# Recognition of a DUF1364 protein by a minibinder

A site that combines a strand edge, nonpolar side chains and neighbouring charges of opposite sign poses several chemical problems at once. A partner must satisfy backbone hydrogen bonds, cover the nonpolar surface and accommodate the charges without stranding them away from water. The target here, a bacterial DUF1364 domain-containing protein, presented such a site to an 83-residue minibinder. All structures and binding effects described were computed rather than measured, and they may be mistaken.

Target sequence: MNKIRRSARGKMCTLQLFPHCSNDTETTVLCHLNTSRKGMALKSLDYFAVYGCHDCHNVIDGRVKTDIPKEEIYRCQLRALERTWSQLINDGLITINTKVS

Starting binder: GKYSVEITILDEDGKEEKKGEAVYESKEKMLEAANEILTKLAEEFGIKLSPEERKAQYELFKKNSKVAEAIAALKDFYFKLNQ

Modelled complex:
Amino acid sequence: MNKIRRSARGKMCTLQLFPHCSNDTETTVLCHLNTSRKGMALKSLDYFAVYGCHDCHNVIDGRVKTDIPKEEIYRCQLRALERTWSQLINDGLITINTKVS
Amino acid sequence: GKYSVEITILDEDGKEEKKGEAVYESKEKMLEAANEILTKLAEEFGIKLSPEERKAQYELFKKNSKVAEAIAALKDFYFKLNQ
């Protein structure tokens, strides 16, 4: 997981929560997603994380006030998850093997 | 025939580490499972996907099955999240 976390710098922000998003690729980190449910299980699931710039990270963590409806933020998080996984696979940081038998 | 999926991640030393695997009765069953897992994940975010949204997501999985395969390979890990 540490190699995946280090891979975030230089990546495009997948959250893109305008007007907050800077899409400053130098600030991109691996952001854990926030859900409507509380639970330590989500923090232990590094696989549910996305590339997000500093400003979008602050929005999903609730550190910055926003007029974006909460449901829209959650939908952006789901879209970001799919995009981040696609990028990780394309970069070879995650490998998928399939076998038909 | 059966359809096996396996997800592998590189660790700090560049060594491959298997992180999940699952076996499905067909590729179609794998795609259905990935779609169901994503639907349940959306519910964790407080989003109830409509039948139309679920169908659209399934069609996206058919077009780009690599992401669906990754999700489906983490089935057991995901189910622990929902307990």

In the starting model, the binder's first strand paired with the target strand running from T95 to S101. Its first helix lay against target F48, Y74 and L78, its second reached target R75 and E82, and its third covered target Y47, W85 and I89. Each variant was made from the best design so far, the incumbent, and a mutation was carried forward only if it improved predicted binding.

## The binder's helices

The mutation A42F put an aromatic ring in the first helix, where alanine had only grazed target L78. In summary, the predicted change was neutral. The phenylalanine found no stable partner, and several contacts elsewhere disappeared, including the hydrogen bond from binder Q57 to target E82. Added bulk alone apparently offered nothing here.

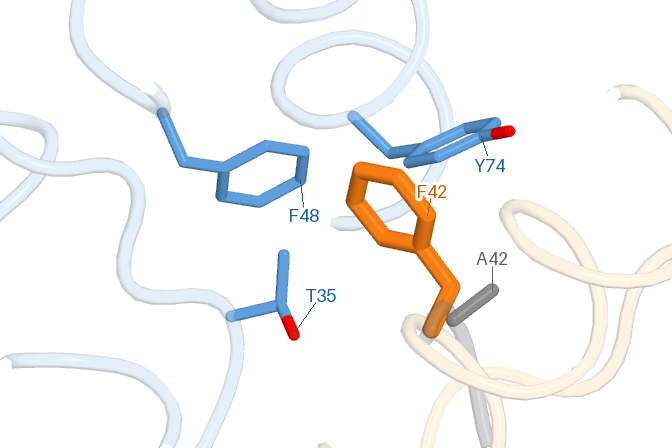
A42F near target T35, F48 and Y74, with the old binder overlaid on the new pose, the old side chain gray, the new one orange and target residues blue. These views use one predicted model apiece and draw its polar contacts as dashes; the discussion ignores those that don't recur across predictions.

E32K reversed a charge in the first helix, at a position with no persistent target contact. Predicted binding strength seemed level with the incumbent's. The lysine also stayed clear of the target, probably too far away for its charge to matter.

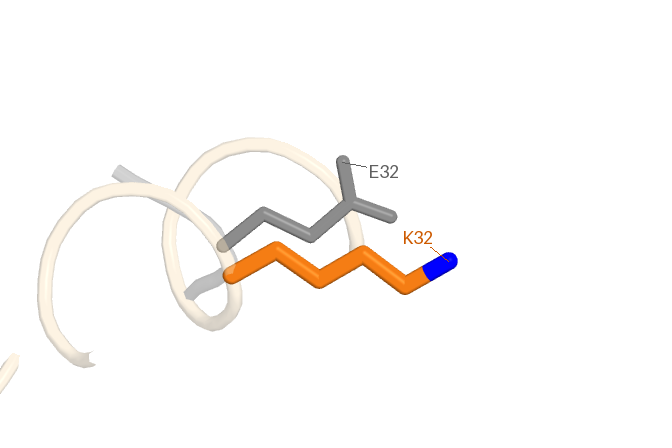
E32K, with no target residue near enough to be drawn.

In the second helix, Q57R replaced a glutamine that hydrogen-bonded to target E82. This mutation tended to leave computed binding alone. The arginine only brushed E82, while binder Y78 gained contact with target F48. Although the charges were complementary, no salt bridge formed, perhaps because the geometry did not suit the longer side chain.

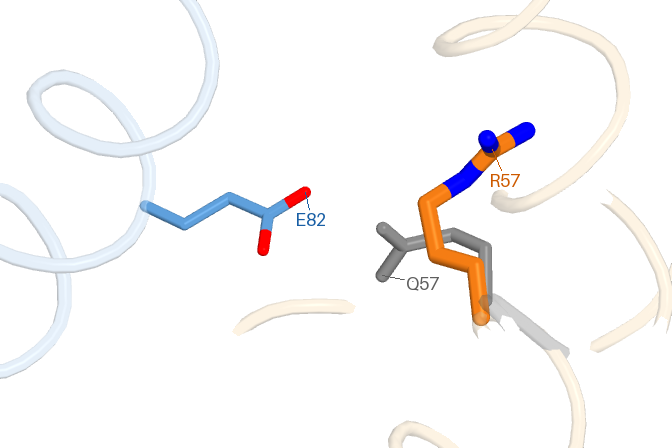
Q57R beside target E82.

L81Y exchanged a third-helix leucine resting against target A41 for tyrosine. Relative to the incumbent, it gave an equivalent binder in the prediction. The ring rested against the same alanine, and binder F45 lost contact with target N34. A lone methyl group presumably offered the larger residue little more to cover.

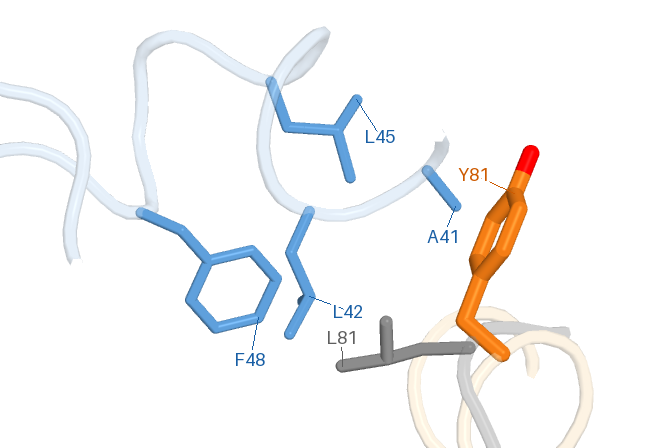
L81Y among target A41, L42, L45 and F48.

## The paired strand and the surface around target E82 and W85

I7A shortened a first-strand side chain that had packed against target W85, I94 and I96. Here the mutation raised predicted binding, and the variant became the incumbent. Alanine made only glancing contact with target T95 and I96, but the surrounding interface shifted. Binder L38, K66 and Y78 gained contacts with target E82, I96 and F48, respectively. Meanwhile binder K19 left target Y47, and binder A70 left target W85 and I96.

Isoleucine ordinarily suits both a strand and a nonpolar neighbourhood. In this setting its branched side chain may have crowded the junction between strand and helices, so that trimming it let the binder settle more favorably.

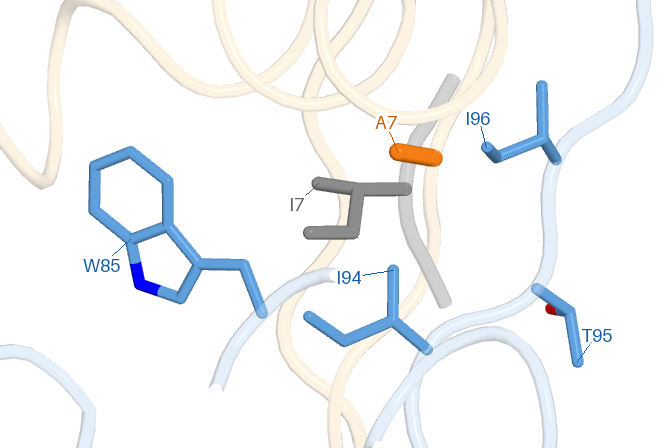
I7A beside target W85, I94, T95 and I96.

L38M altered the first-helix leucine that now lay against target E82. Following this mutation, the binder was expected to hold the target as tightly as the incumbent did. The flexible methionine reached both L78 and E82 of the target, and binder E17 gained a hydrogen bond to target Y47. These additions did not translate into an advantage.

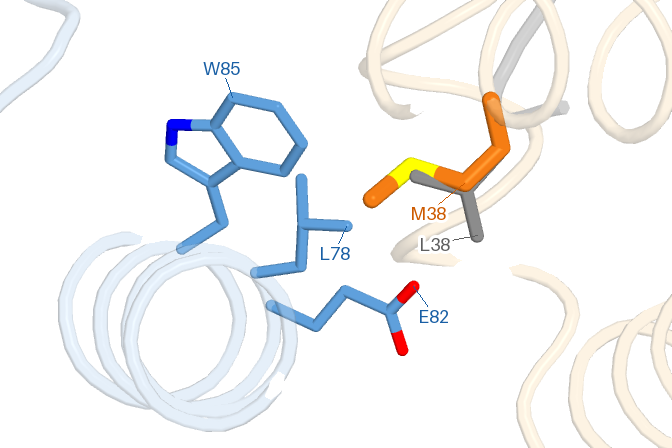
L38M near target L78, E82 and W85.

S4M changed a first-strand serine whose backbone hydrogen-bonded to that of target K99. The computed verdict was a neutral change. Methionine preserved the pairing, and binder L81 regained contact with target A41. Because the strand interaction used main-chain atoms, it was probably indifferent to the substitution.

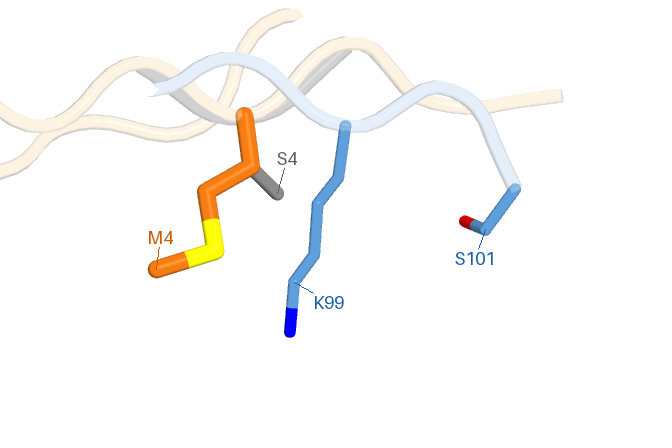
S4M alongside target K99 and S101.

L38N placed a polar amide where the incumbent's leucine touched target E82. Modelled binding strength appeared to match the incumbent's. Asparagine made no lasting target contact, although binder A70 and L74 gained packing against target W85, and binder L81 against target L42. Since leucine, methionine and asparagine fared alike, direct contact from this position seemed dispensable.

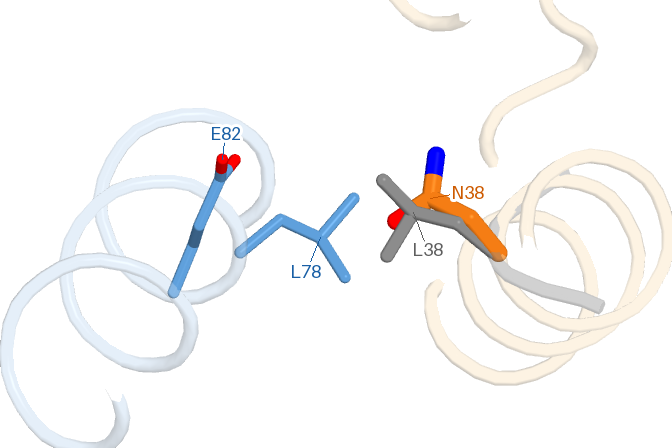
L38N near target L78 and E82.

L60R introduced a positive charge in the second helix, in place of a leucine with no stable target contact. This mutation tended to improve predicted binding, and it joined I7A in the incumbent. The arginine formed a salt bridge with target E82 and packed against target R79, which also brought two positive charges close together. The salt bridge and packing probably outweighed that repulsion. The contrast with Q57R suggested that an arginine needed a suitable point of approach to make use of E82.

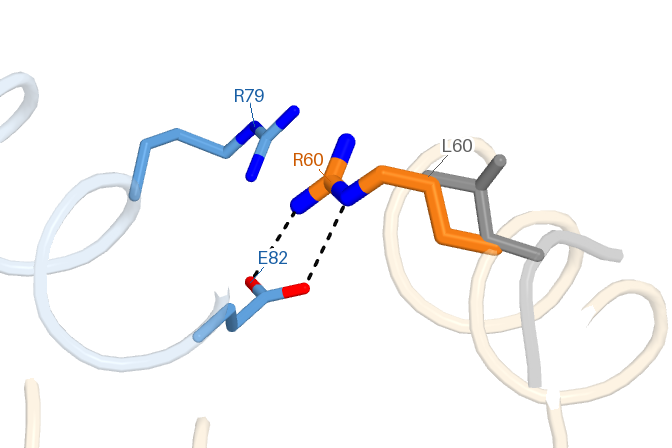
L60R with target R79 and E82.

In the third helix, I71M replaced an isoleucine lying against target W85. Compared with the incumbent, the variant was computed to be an equally good binder. Methionine kept the contact, and binder A70 and L74 also met the tryptophan. Either nonpolar side chain apparently served to cover this part of the indole ring.

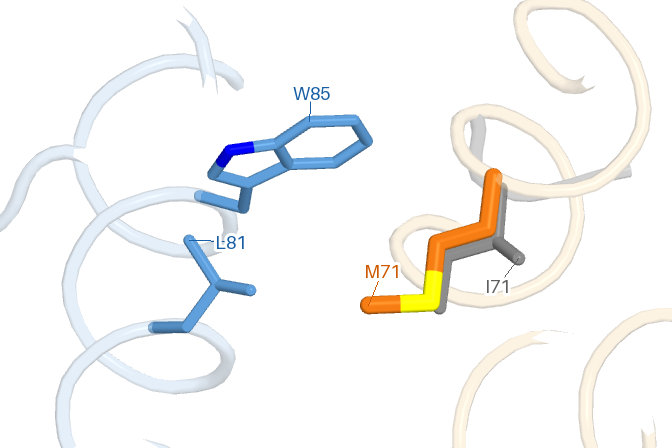
I71M next to target L81 and W85.

## The first strand and its adjoining loop

S4Y put an aromatic residue at the strand position whose backbone paired with target K99. In sum, the prediction was neutral. Tyrosine retained the backbone hydrogen bonding and added packing against K99. The similar results for serine, methionine and tyrosine suggested that the main chain did the important work at this position.

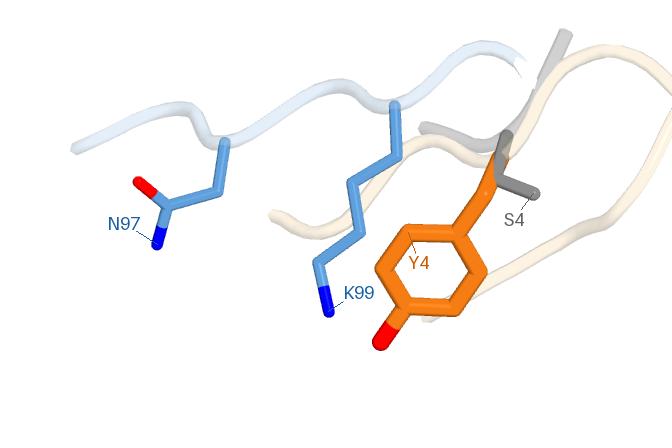
S4Y alongside target N97 and K99.

E12L removed a charge from the loop after the first strand, where glutamate had lightly touched target N2 and K3. The variant's expected binding strength seemed no different from the incumbent's. Leucine packed against target I4 and Y47, and its backbone hydrogen-bonded to target N2. Binder I9 also gained contact with target I94, but binder D13 came close to target D46. Repulsion between those carboxylates may have cancelled the benefit of the new packing.

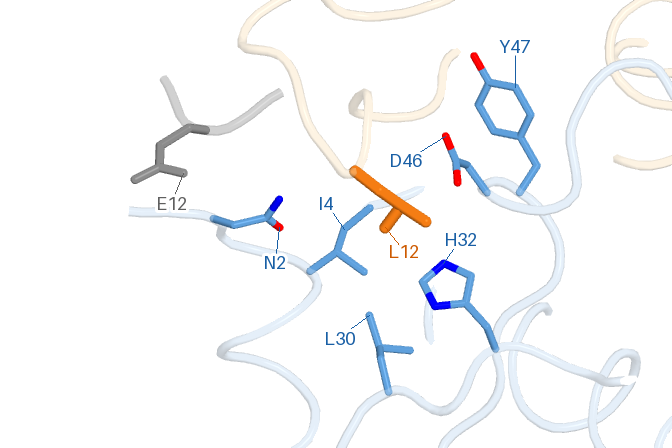
E12L near target N2, I4, D46 and Y47, with the old binder overlaid on the new pose.

V5E placed a carboxylate in the first strand, where valine had only skimmed target N97 and T98. Here the mutation lowered predicted binding, and valine was retained. The glutamate packed against target T98 and hydrogen-bonded to it. Binder E69 traded its packing against that threonine for a hydrogen bond, and binder E44 gained a salt bridge with target R37.

These contacts did not by themselves explain the loss. Glutamate favors strands less than valine does and is costly to remove from water, and gathering two acidic side chains around one threonine may have added a further penalty.

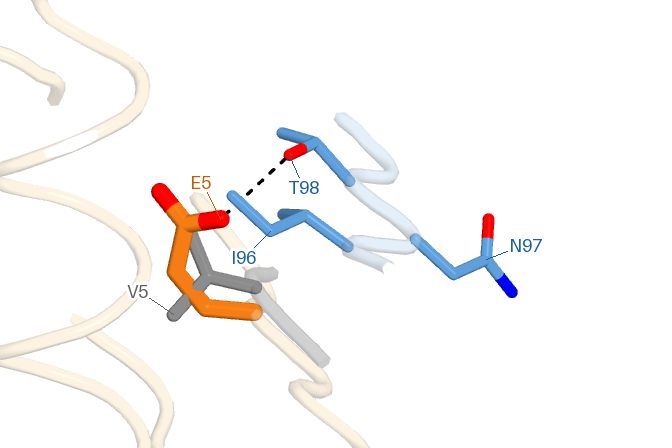
V5E opposite target I96, N97 and T98.

## The helical face and the end of the strand pair

F45K substituted lysine for a first-helix phenylalanine that contacted target L33, T35 and L78. After this mutation, the binder was predicted to bind as tightly as the incumbent. Lysine hydrogen-bonded to the backbone of target N34 and lay against target Y74. Binder A70 gained contact with target W85, while binder L41 lost target F48. Lysine's hydrocarbon stem and polar tip plausibly made up for the missing ring.

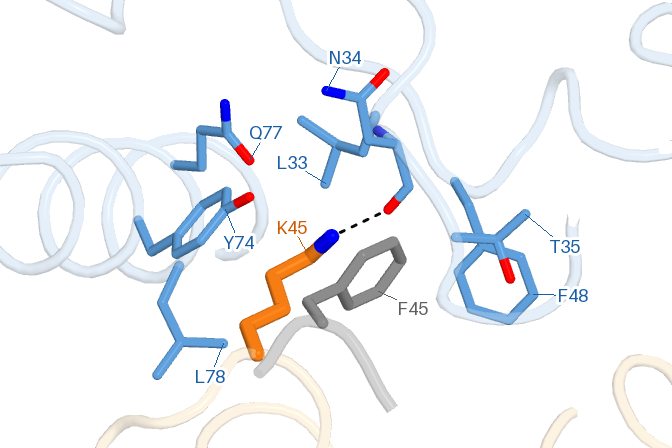
F45K among target L33, N34, T35, Y74 and L78.

A42Y introduced tyrosine at the first-helix alanine that made marginal contact with target L78. The computed verdict was an improvement, and the incumbent became I7A/A42Y/L60R. The tyrosine packed against L78, binder I47 reached target E71, and the backbone of binder E44 hydrogen-bonded to target R37.

Ring size alone was an unlikely explanation, since phenylalanine had been neutral. The hydroxyl may have suited the charged surroundings of target L78, although it made no identified hydrogen bond to the target. Alternatively, I7A and L60R, both absent from the phenylalanine variant, may have changed how a ring could fit.

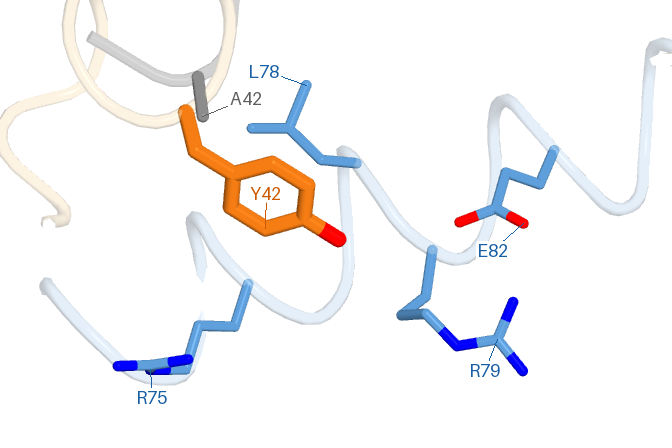
A42Y near target R75, L78, R79 and E82.

K75L replaced a third-helix lysine that had no consistent target contact. Predicted binding strength seemed higher than the incumbent's, and the mutation was kept. Leucine packed against target W85, plausibly covering more of the indole without bringing a charge into nonpolar surroundings.

Other contacts shifted too. Binder I9 gained target M1 and I4, and binder S4 added a hydrogen bond to the backbone of target K99. Binder E6 lost its side-chain hydrogen bond to target N97, binder E44 its backbone bond to target R37, and binder F45 its contact with target L33. The benefit may therefore have involved more than the leucine's own packing.

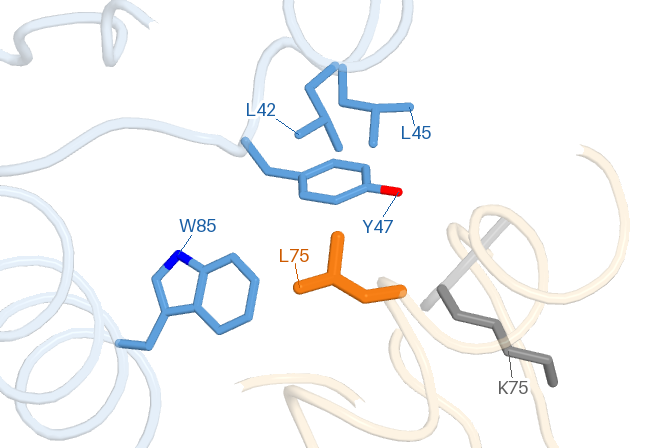
K75L among target L42, L45, Y47 and W85.

G1N added a side chain at the binder's amino terminus, where glycine had just reached target S101. This mutation tended to leave modelled binding unchanged, so glycine stayed. Asparagine rested against target V100, but a contact at a presumably mobile chain end may have been worth little.

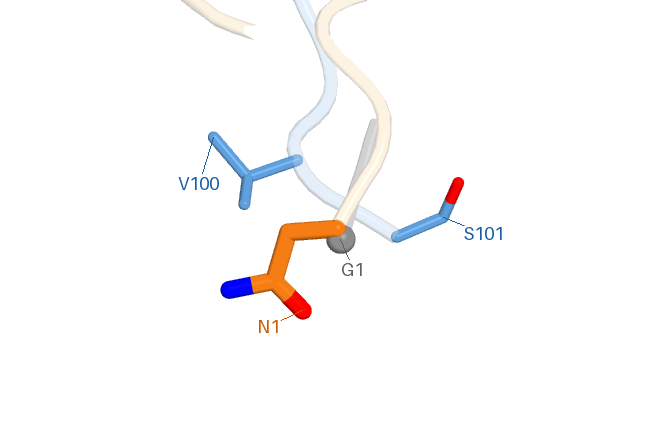
G1N beside target V100 and S101.

## The interface as a whole

The best design overall was I7A/A42Y/L60R/K75L, which was predicted to bind far better than the starting binder.

Its sequence was: GKYSVEATILDEDGKEEKKGEAVYESKEKMLEAANEILTKLYEEFGIKLSPEERKAQYERFKKNSKVAEAIAALLDFYFKLNQ

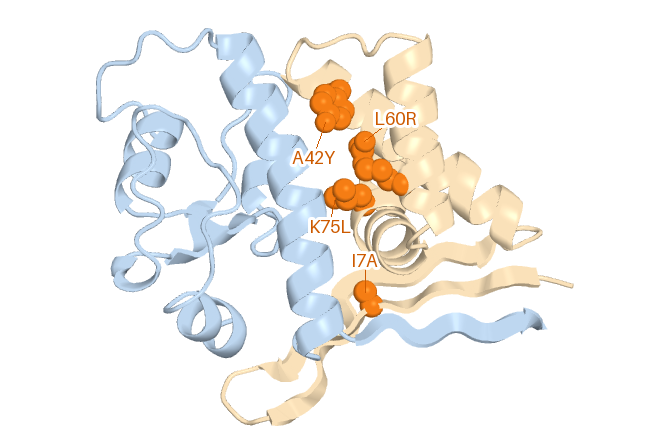
The whole final complex, with the target pale blue, the binder pale orange and the side chains that differ from the start shown as orange spheres.

The predictions favored a binder that paired its backbone with the target strand, through binder positions 2, 4, 6 and 8, and fitted its helices over the adjacent surface. Within the strand they preferred a small alanine to isoleucine at position 7 and tolerated varied side chains at position 4. Nonpolar residues at binder positions 71, 74 and 75 covered target W85, with leucine preferred to lysine at 75. Tyrosine at binder position 42 joined L41 and F45 around target L78, although lysine also served at 45. Arginine at binder position 60 paired with target E82, alongside the salt bridge from binder E53 to target R75.

The predictions argued against glutamate at binder position 5 and, more tentatively, against bringing an acidic loop residue near target D46. They gave no reward for the substitutions tried at binder positions 1, 12, 32, 38, 57 and 81, even where these added contacts. What they favored was an uncrowded strand junction, close packing over the target's nonpolar residues and a positive charge positioned to form a salt bridge.